Sequence edits in a minibinder against a DUF3107 domain-containing protein

The target is a DUF3107 domain-containing protein from an Actinomycetota bacterium.

Target sequence: MDVRIVTVNTARELTYMVDGTAGDIAQAVNASLTSGAPLTLTDDKGRTVIVAADKIAAVEIGVATERRVGFTG

Starting binder sequence: SNEPEDLVLVIPSIKDDPKEAIREFEKFVARYLRLISRKKDPIARRRLIDNTIAILEVVLKWVEENDDGDSKDLKILKRKVKKYIKILKKLR

Here is the predicted structure of the unmutated complex.
């Protein structure tokens, strides 16, 4: 599942191929934002991605991978 | 240019690449200790410390859930995570 995380201070877009269904990922995002605990996801390479809840501006689940080429981080 | 404070940690699988997991953890902690030391506003500094601790506590839980008792590298990572949580709590 393609997941795009937009962070609040850097306006960076972080894109990962995340294991799980869209429903499972949405539940993890909602739990993080509600509790203030970091969001934890596993990508398709077995990496663990941990994001501070305070830094999450948006999470887009199932987003197409079309992105403009640039020097945004 | 400024280093982003997005508080994202990406750790490779501790099963497949445990030494790189330790190295990525150490890079993250070193980076955020430096950012904390430069944060002059005491409210923002404490918030950065608390967020860093929260990430390290997720790492600790993750290590404990994956610890079968036989991995030397998991024991090393667990010990390092506990050490830095103590350091960060003293800085609060």
């Amino acid at each position: 599942m393609d997941v795009r995380i937009v962070t609040v201070n850097t306006a960076r877009e972080l894109t990962y191929m995340v294991d799980g269904t869209a429903g499972d990922i949405a539940q993890a995002v909602n739990a993080s934002l509600t509790s203030g605990a970091p969001l934890t996801l596993t990508d398709d390479k077995g990496r663990t991605v941990i994001v501070a809840a305070d830094k999450i501006a948006a999470v887009e689940i199932g987003v197409a991978t079309e992105r403009r080429v640039g020097f945004t981080g | 240019s400024n280093e982003p404070e997005d508080l994202v940690l990406v750790i490779p699988s501790i099963k497949d690449d445990p030494k790189e997991a330790i190295r990525e953890f150490e890079k993250f902690v070193a980076r955020y200790l430096r950012l904390i030391s430069r944060k002059k506003d005491p409210i923002a500094r404490r918030r950065l410390i608390d967020n860093t601790i929260a990430i390290l506590e997720v790492v600790l839980k993750w290590v404990e859930e994956n610890d079968d008792g036989d991995s030397k590298d998991l024991k090393i990572l667990k010990r390092k995570v506990k050490k830095y949580i103590k350091i960060l709590k003293k800085l609060r």

All structures and binding effects described here, however plausible, are computed predictions rather than measurements.

1. The first mutant changes the binder from L to Y at position 9 and I to L at position 55. L9, in the binder's strand, makes a backbone hydrogen bond with target I50, while I55, in its second helix, packs against target P38 and I50. Predicted binding is much weaker than for the starting design, which remains the incumbent. No reliable complex emerges. A bulky tyrosine may crowd the site, though either edit could be responsible.

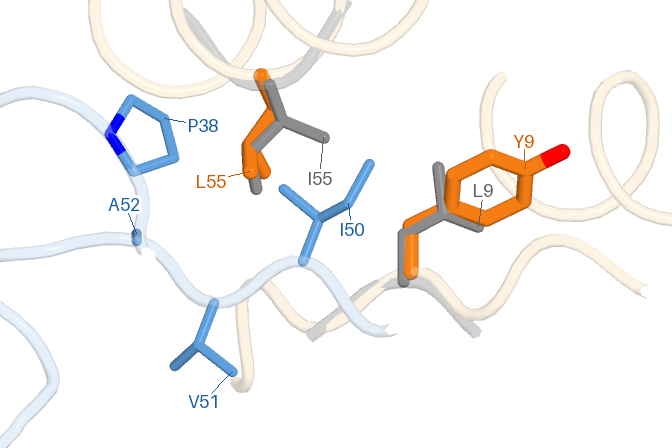
L9Y and I55L near target P38, I50 and A52, with old side chains gray, new ones orange and target residues blue. Throughout, dashed lines are the polar contacts of just the one model drawn; the discussion ignores those that don't recur across predictions.

2. The edits are D to L at position 6 and L to G at position 9. Binder D6, in the N-terminal loop, touches target T7 and forms a salt bridge with target R12; L9 pairs with target I50. The combination is predicted to be strongly deleterious, and its placement is uncertain. Leucine cannot form the salt bridge, and flexible glycine may destabilize the strand.

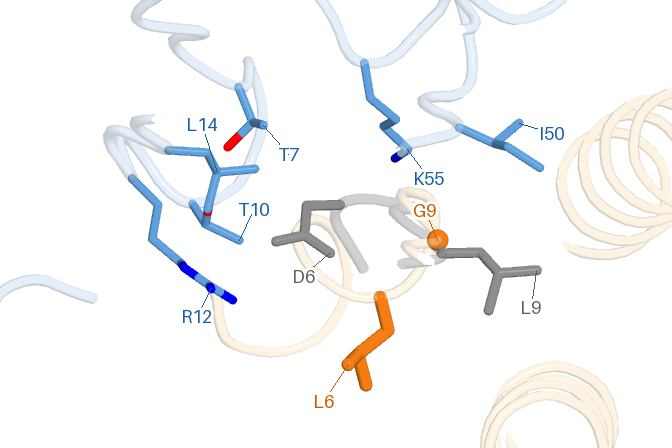
D6L and L9G, overlaid on the earlier pose, near target T7, R12 and I50.

3. This mutant carries V to P at position 10, where the binder's strand rests against target Y16, R47 and V49. The edit is expected to reduce affinity sharply. No dependable binding mode is found, probably because proline lacks an amide hydrogen and distorts a strand that must pair with the target.

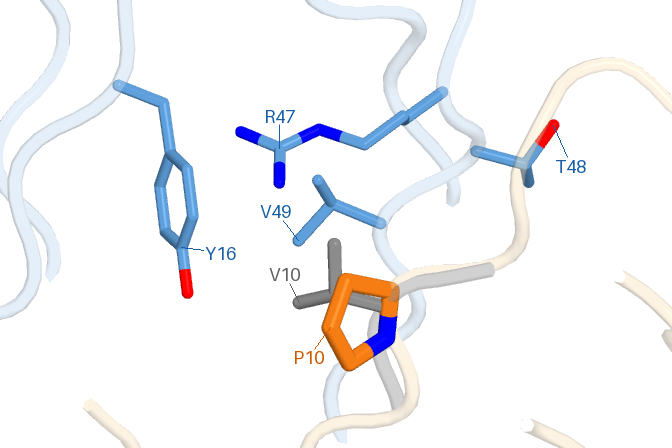
V10P beside target Y16, R47 and V49.

4. L to S at position 9 accompanies R to Y at position 47. Binder L9 pairs with target I50, and binder R47, in the second helix, packs and forms a salt bridge with target D54. Predicted binding is far weaker, with no well-defined complex. Losing a hydrophobic strand residue, a complementary charge or both could explain this.

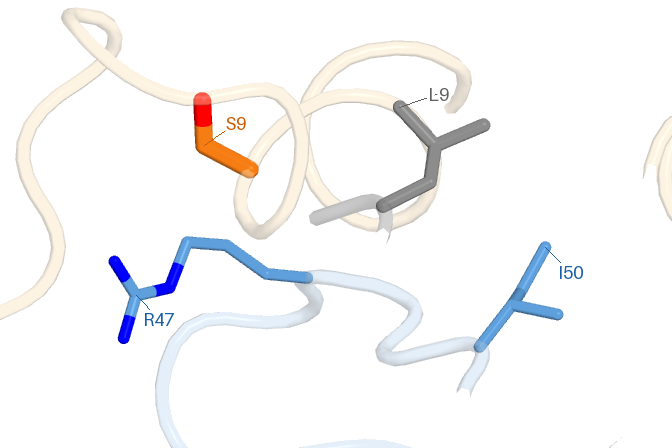
L9S, overlaid on the earlier pose, near target R47 and I50.

5. The edit is Y to H at position 32, a site in the binder's first helix with no persistent target contact. It is predicted to be beneficial, and the mutant becomes the incumbent. H32 also stays off the interface, but the binder's N-terminal loop shifts. E3 gains a backbone hydrogen bond to target R12, and E5 packs against target T7 and R12. Meanwhile, binder P4 leaves target T10, and D6 loses its contacts with target T7 and R12. Any benefit is presumably indirect.

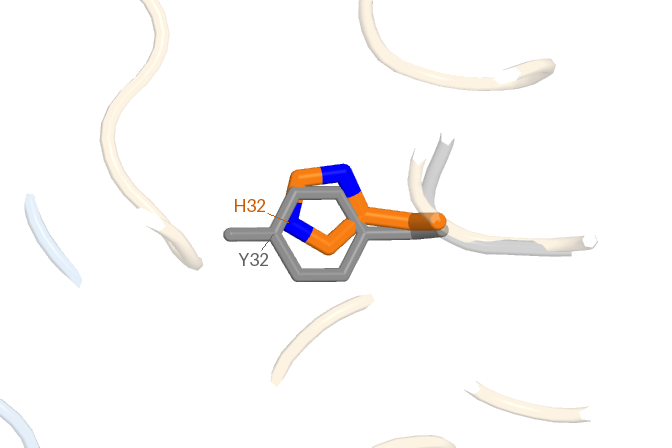
Y32H, with no target residue close enough to be drawn.

6. This mutant combines P to Q at position 12 with V to Q at position 58. Binder P12, in the loop after the strand, grazes target G46 and R47; V58, in the second helix, contacts target P38 and I50. A large reduction in affinity is expected, and the binder cannot be placed reliably. Polar glutamine may suit that hydrophobic patch poorly, and removing proline may loosen the loop.

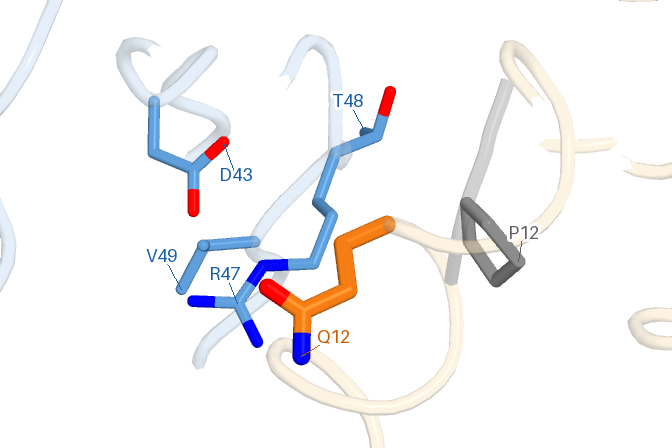
P12Q, overlaid on the earlier pose, near target R47, T48 and V49.

7. The edits are P to A at position 4 and E to D at position 5. Binder P4 only brushes target R12. E5 packs against target T7, R12, L14 and K55, hydrogen-bonds to T7 and T10, and forms salt bridges with R12 and K55. The pair is predicted to be strongly deleterious. A4 grazes target T10, and D5 keeps only the K55 salt bridge. Binder E3 loses its bond to target R12, and binder I55 leaves target P38 and A52. Aspartate may be too short, although its effect is not isolated.

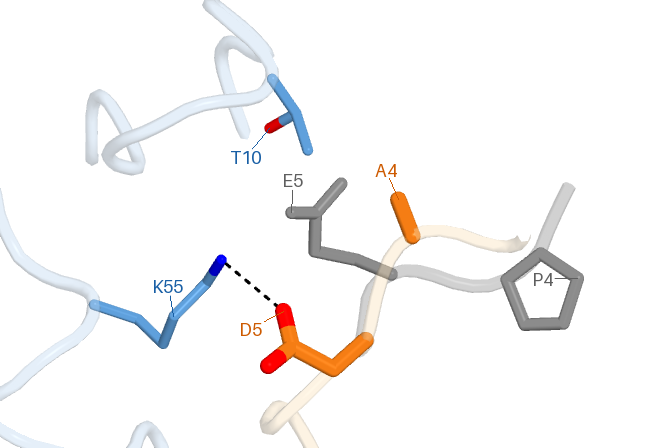
P4A and E5D near target T10 and K55, with the old binder overlaid on the new pose.

8. I to L at position 11 is paired with K to R at position 61. Binder I11 makes a backbone hydrogen bond with target T48, while K61, in the second helix, has no lasting target contact. Predicted binding is stronger, so both edits enter the incumbent. L11 retains the backbone bond and R61 remains off the interface. The contacts do not explain the gain or show which edit supplies it.

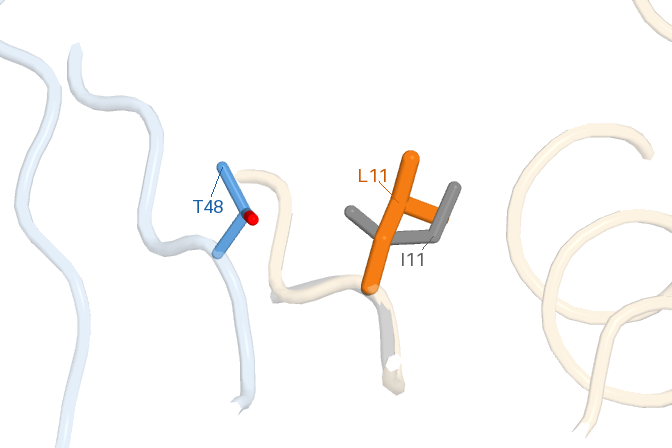
I11L beside target T48.

9. This mutant has E to L at position 5 and L to F at position 7. Binder E5 engages target T7, T10, R12, L14 and K55; binder L7 packs against target A52 and shares a backbone hydrogen bond with it. The edits are expected to reduce affinity. L5 touches only target R12 and L14, while F7 keeps the backbone bond but packs against target T7 and K55 instead. Binder V8, L9 and N51 lose packing with target L14, I50 and D54, respectively, suggesting that the larger ring may unsettle the interface.

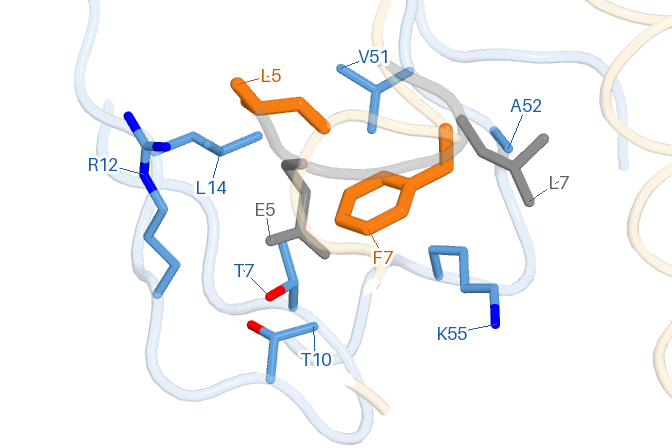
E5L and L7F near target T7, R12, L14, A52 and K55.

10. E to D at position 3 is combined with L to F at position 7. Binder E3 holds target R12 through a backbone hydrogen bond and a salt bridge, and L7 sits against target A52. Predicted binding is much weaker. D3 makes no stable contact, and F7 again turns toward target T7 and K55. Binder P4 gains packing with target R12 and L14, but E5 loses it with target T7, L14 and K55. The shorter acid and the larger ring may both displace the loop.

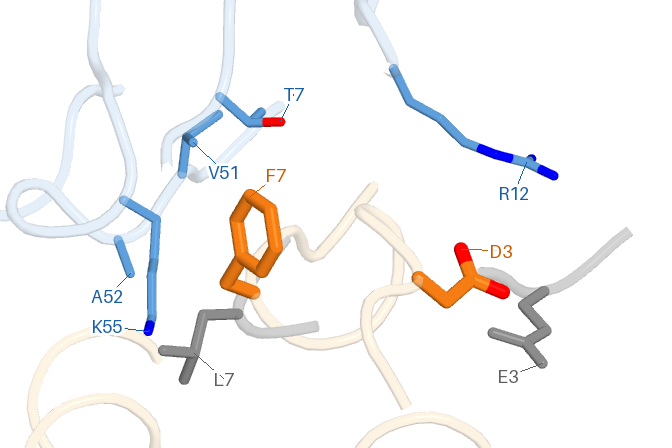
E3D and L7F near target T7, R12, A52 and K55.

11. The sole edit is L to M at position 9, where the binder both pairs with and packs against target I50. It is predicted to be strongly deleterious. M9 keeps the backbone bond but loses the packing. Binder E5 also loses packing with target T7, L14 and K55, although binder R47 gains some with target D54. Since tyrosine, glycine and serine also appear in poor mutants, leucine's particular shape probably matters beyond its hydrophobicity.

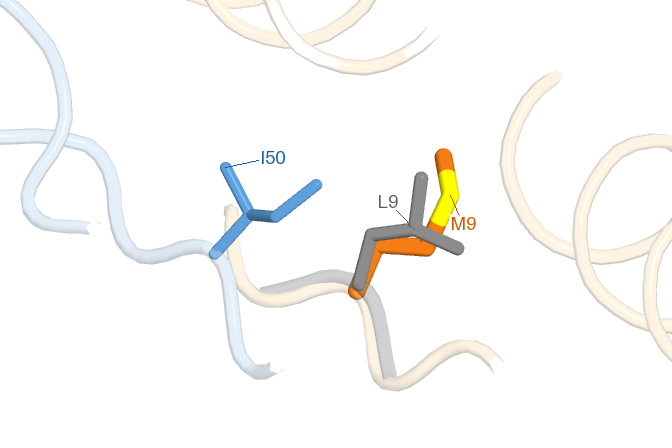
L9M beside target I50.

12. The edits are E to D at position 5 and D to E at position 6. Binder E5 reaches target T7, T10, R12, L14 and K55, whereas D6 now only skims K55. Affinity is expected to fall steeply. D5 merely grazes target R12 and L14, and E6 remains marginal. Net charge is unchanged, so reach and placement seem more important than charge alone.

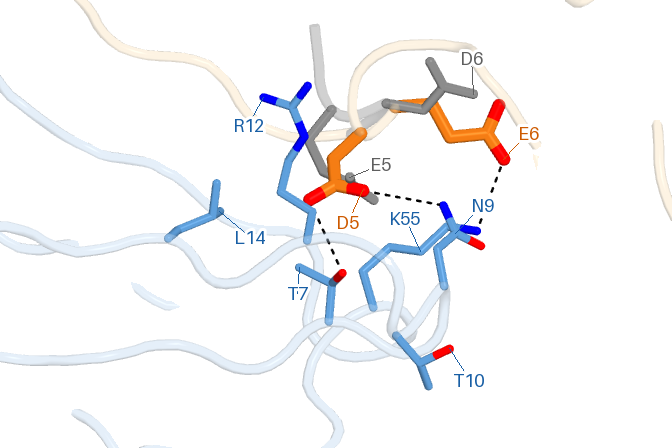
E5D and D6E near target T7, T10, R12, L14 and K55.

13. This mutant carries P to D at position 12 and W to L at position 62. Binder P12 lightly touches target G46 and R47, and W62, in the second helix, lies against target T48. Predicted binding is far weaker. D12 only brushes target R47, and L62 still contacts T48. Binder E5 loses target L14, and binder I55 loses target P38. As in mutant 6, the missing proline may leave the loop less well organized.

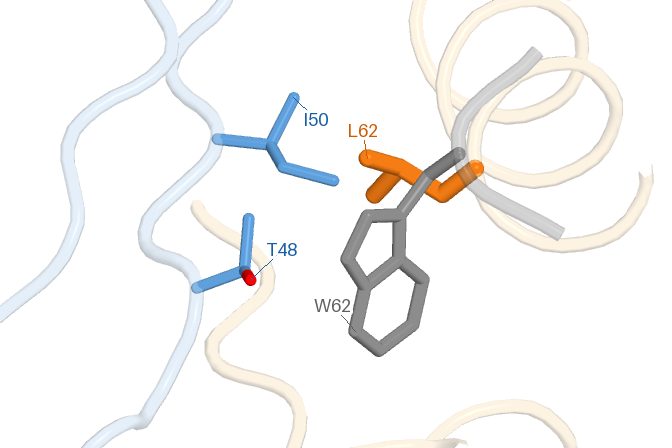
W62L near target T48 and I50.

14. V to Y at position 10 accompanies R to L at position 47. Binder V10 contacts target Y16, R47 and V49, and binder R47 forms a salt bridge with target D54. The combination is predicted to be highly deleterious and yields no credible complex. Tyrosine may overfill the valine's site, while leucine cannot complement the target's negative charge.

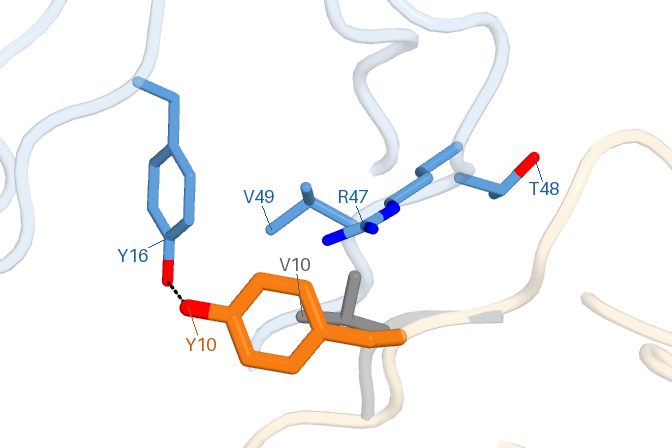
V10Y beside target Y16, R47 and V49.

15. The binder's strand receives V to A at position 10 and L to Y at position 11. V10 rests on target Y16, R47 and V49, and L11 pairs with target T48. These edits are expected to reduce affinity greatly, and the binding mode is unresolved. Alanine may underfill its site, or tyrosine may crowd the end of the strand.

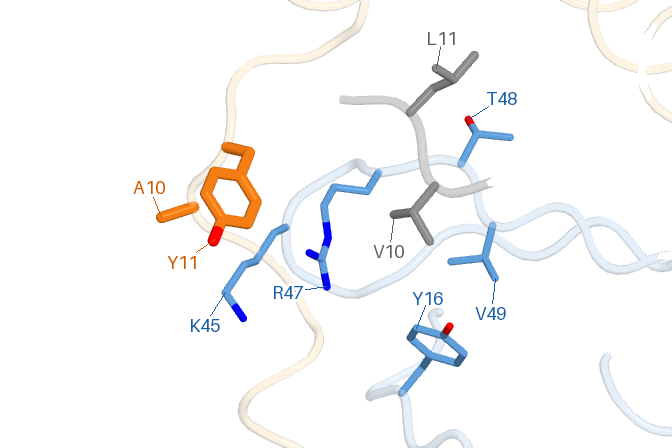
V10A and L11Y, overlaid on the earlier pose, near target Y16, R47, T48 and V49.

16. The edits are V to G at position 10 and N to T at position 51. Binder V10 occupies the site by target Y16, R47 and V49; N51, in the second helix, touches target A52 and D54 and hydrogen-bonds to the latter. Predicted binding is much weaker, again without a reliable complex. Glycine removes side-chain packing and favors strands poorly, and threonine may not reproduce the hydrogen bond.

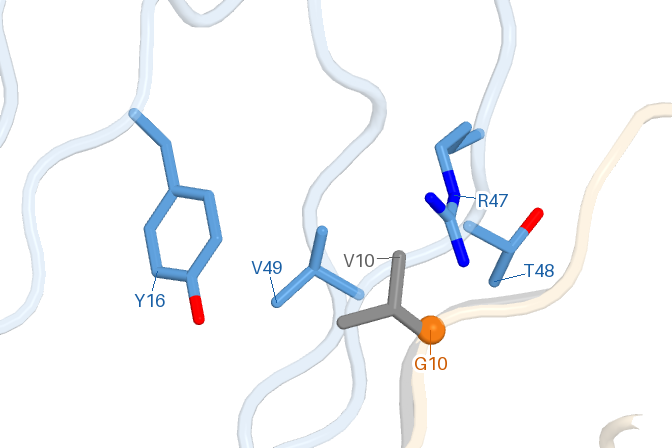
V10G beside target Y16, R47 and V49.

17. This mutant combines K to E at position 27 with W to L at position 62. Binder K27, in the first helix, makes no sustained target contact, and W62 touches target T48. The pair is expected to enhance affinity and passes into the incumbent. E27 stays off the interface, L62 retains T48, and binder E5 loses target L14. These contacts leave the gain unexplained. The tolerance of L62 here does suggest that the position 12 edit was the liability in mutant 13.

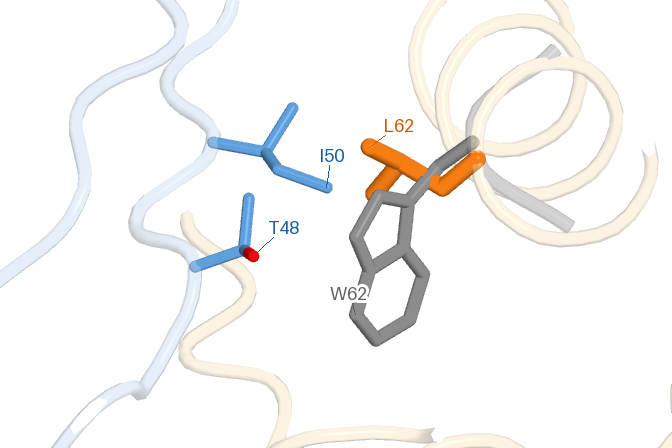
W62L near target T48 and I50.

18. The edit is E to I at position 5. Binder E5 packs against target T7, T10 and K55, with a hydrogen bond to T10 and a salt bridge to K55. The change is predicted to be neutral, and the incumbent stands. I5 packs against target R12 and L14, apparently offsetting the lost polar contacts. Charge thus seems dispensable here, which points toward F7 as the liability in mutant 9.

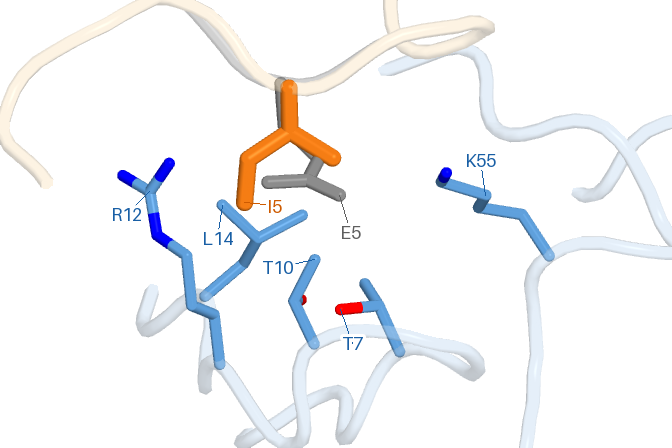
E5I near target T7, T10, R12, L14 and K55.

19. P to L at position 4 is paired with L to I at position 62. Binder P4 grazes target R12, and L62 contacts target T48. Predicted binding is weaker. L4 packs against R12 and I62 keeps T48, but binder E5 loses its target T7 packing and T10 hydrogen bond, and L9 stops packing against target I50. The loop may shift without proline, or β-branched isoleucine may suit the helix less well.

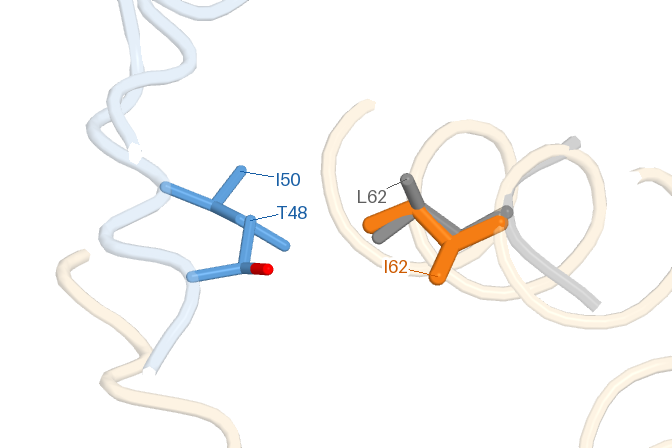
L62I near target T48 and I50.

The best design overall is mutant 17, whose predicted binding is much stronger than that of the starting design and whose interface is confidently modelled. It carries I to L at position 11, K to E at position 27, Y to H at position 32, K to R at position 61 and W to L at position 62.

Final binder sequence: SNEPEDLVLVLPSIKDDPKEAIREFEEFVARHLRLISRKKDPIARRRLIDNTIAILEVVLRLVEENDDGDSKDLKILKRKVKKYIKILKKLR

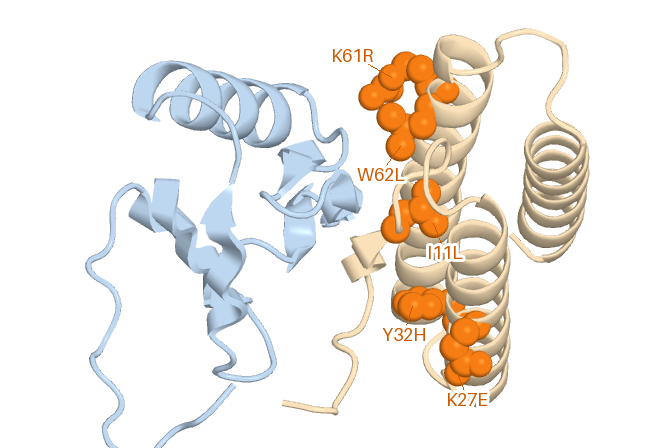
The final complex, with the target pale blue, the binder pale orange and side chains that differ from the start as orange spheres.

The predictions favor a binder whose L7, L9 and L11 make backbone hydrogen bonds with target A52, I50 and T48. Aliphatic side chains of the right shape support this pairing: binder V8 against target L14 and V51, L9 against target I50, and V10 against target Y16, R47 and V49. In the second helix, the favored design covers target P38, I50 and T48 with hydrophobic A54, I55, V58 and L62, and meets target D54 with positively charged R47 and hydrogen-bonding N51. In the N-terminal loop, it keeps E3 near target R12 and accepts glutamate or isoleucine at position 5.

The clearest edits to avoid, on these predictions, are methionine at binder position 9 and proline at position 10. Evidence from paired edits also argues against aromatic residues at positions 7 and 9 to 11, very small residues at 9 and 10, aspartate at 3 or 5, glutamine at 58, and loss of the binder's P4, P12 or R47. The predicted gains all come from mutants that preserve the strand pairing and include an edit away from the interface.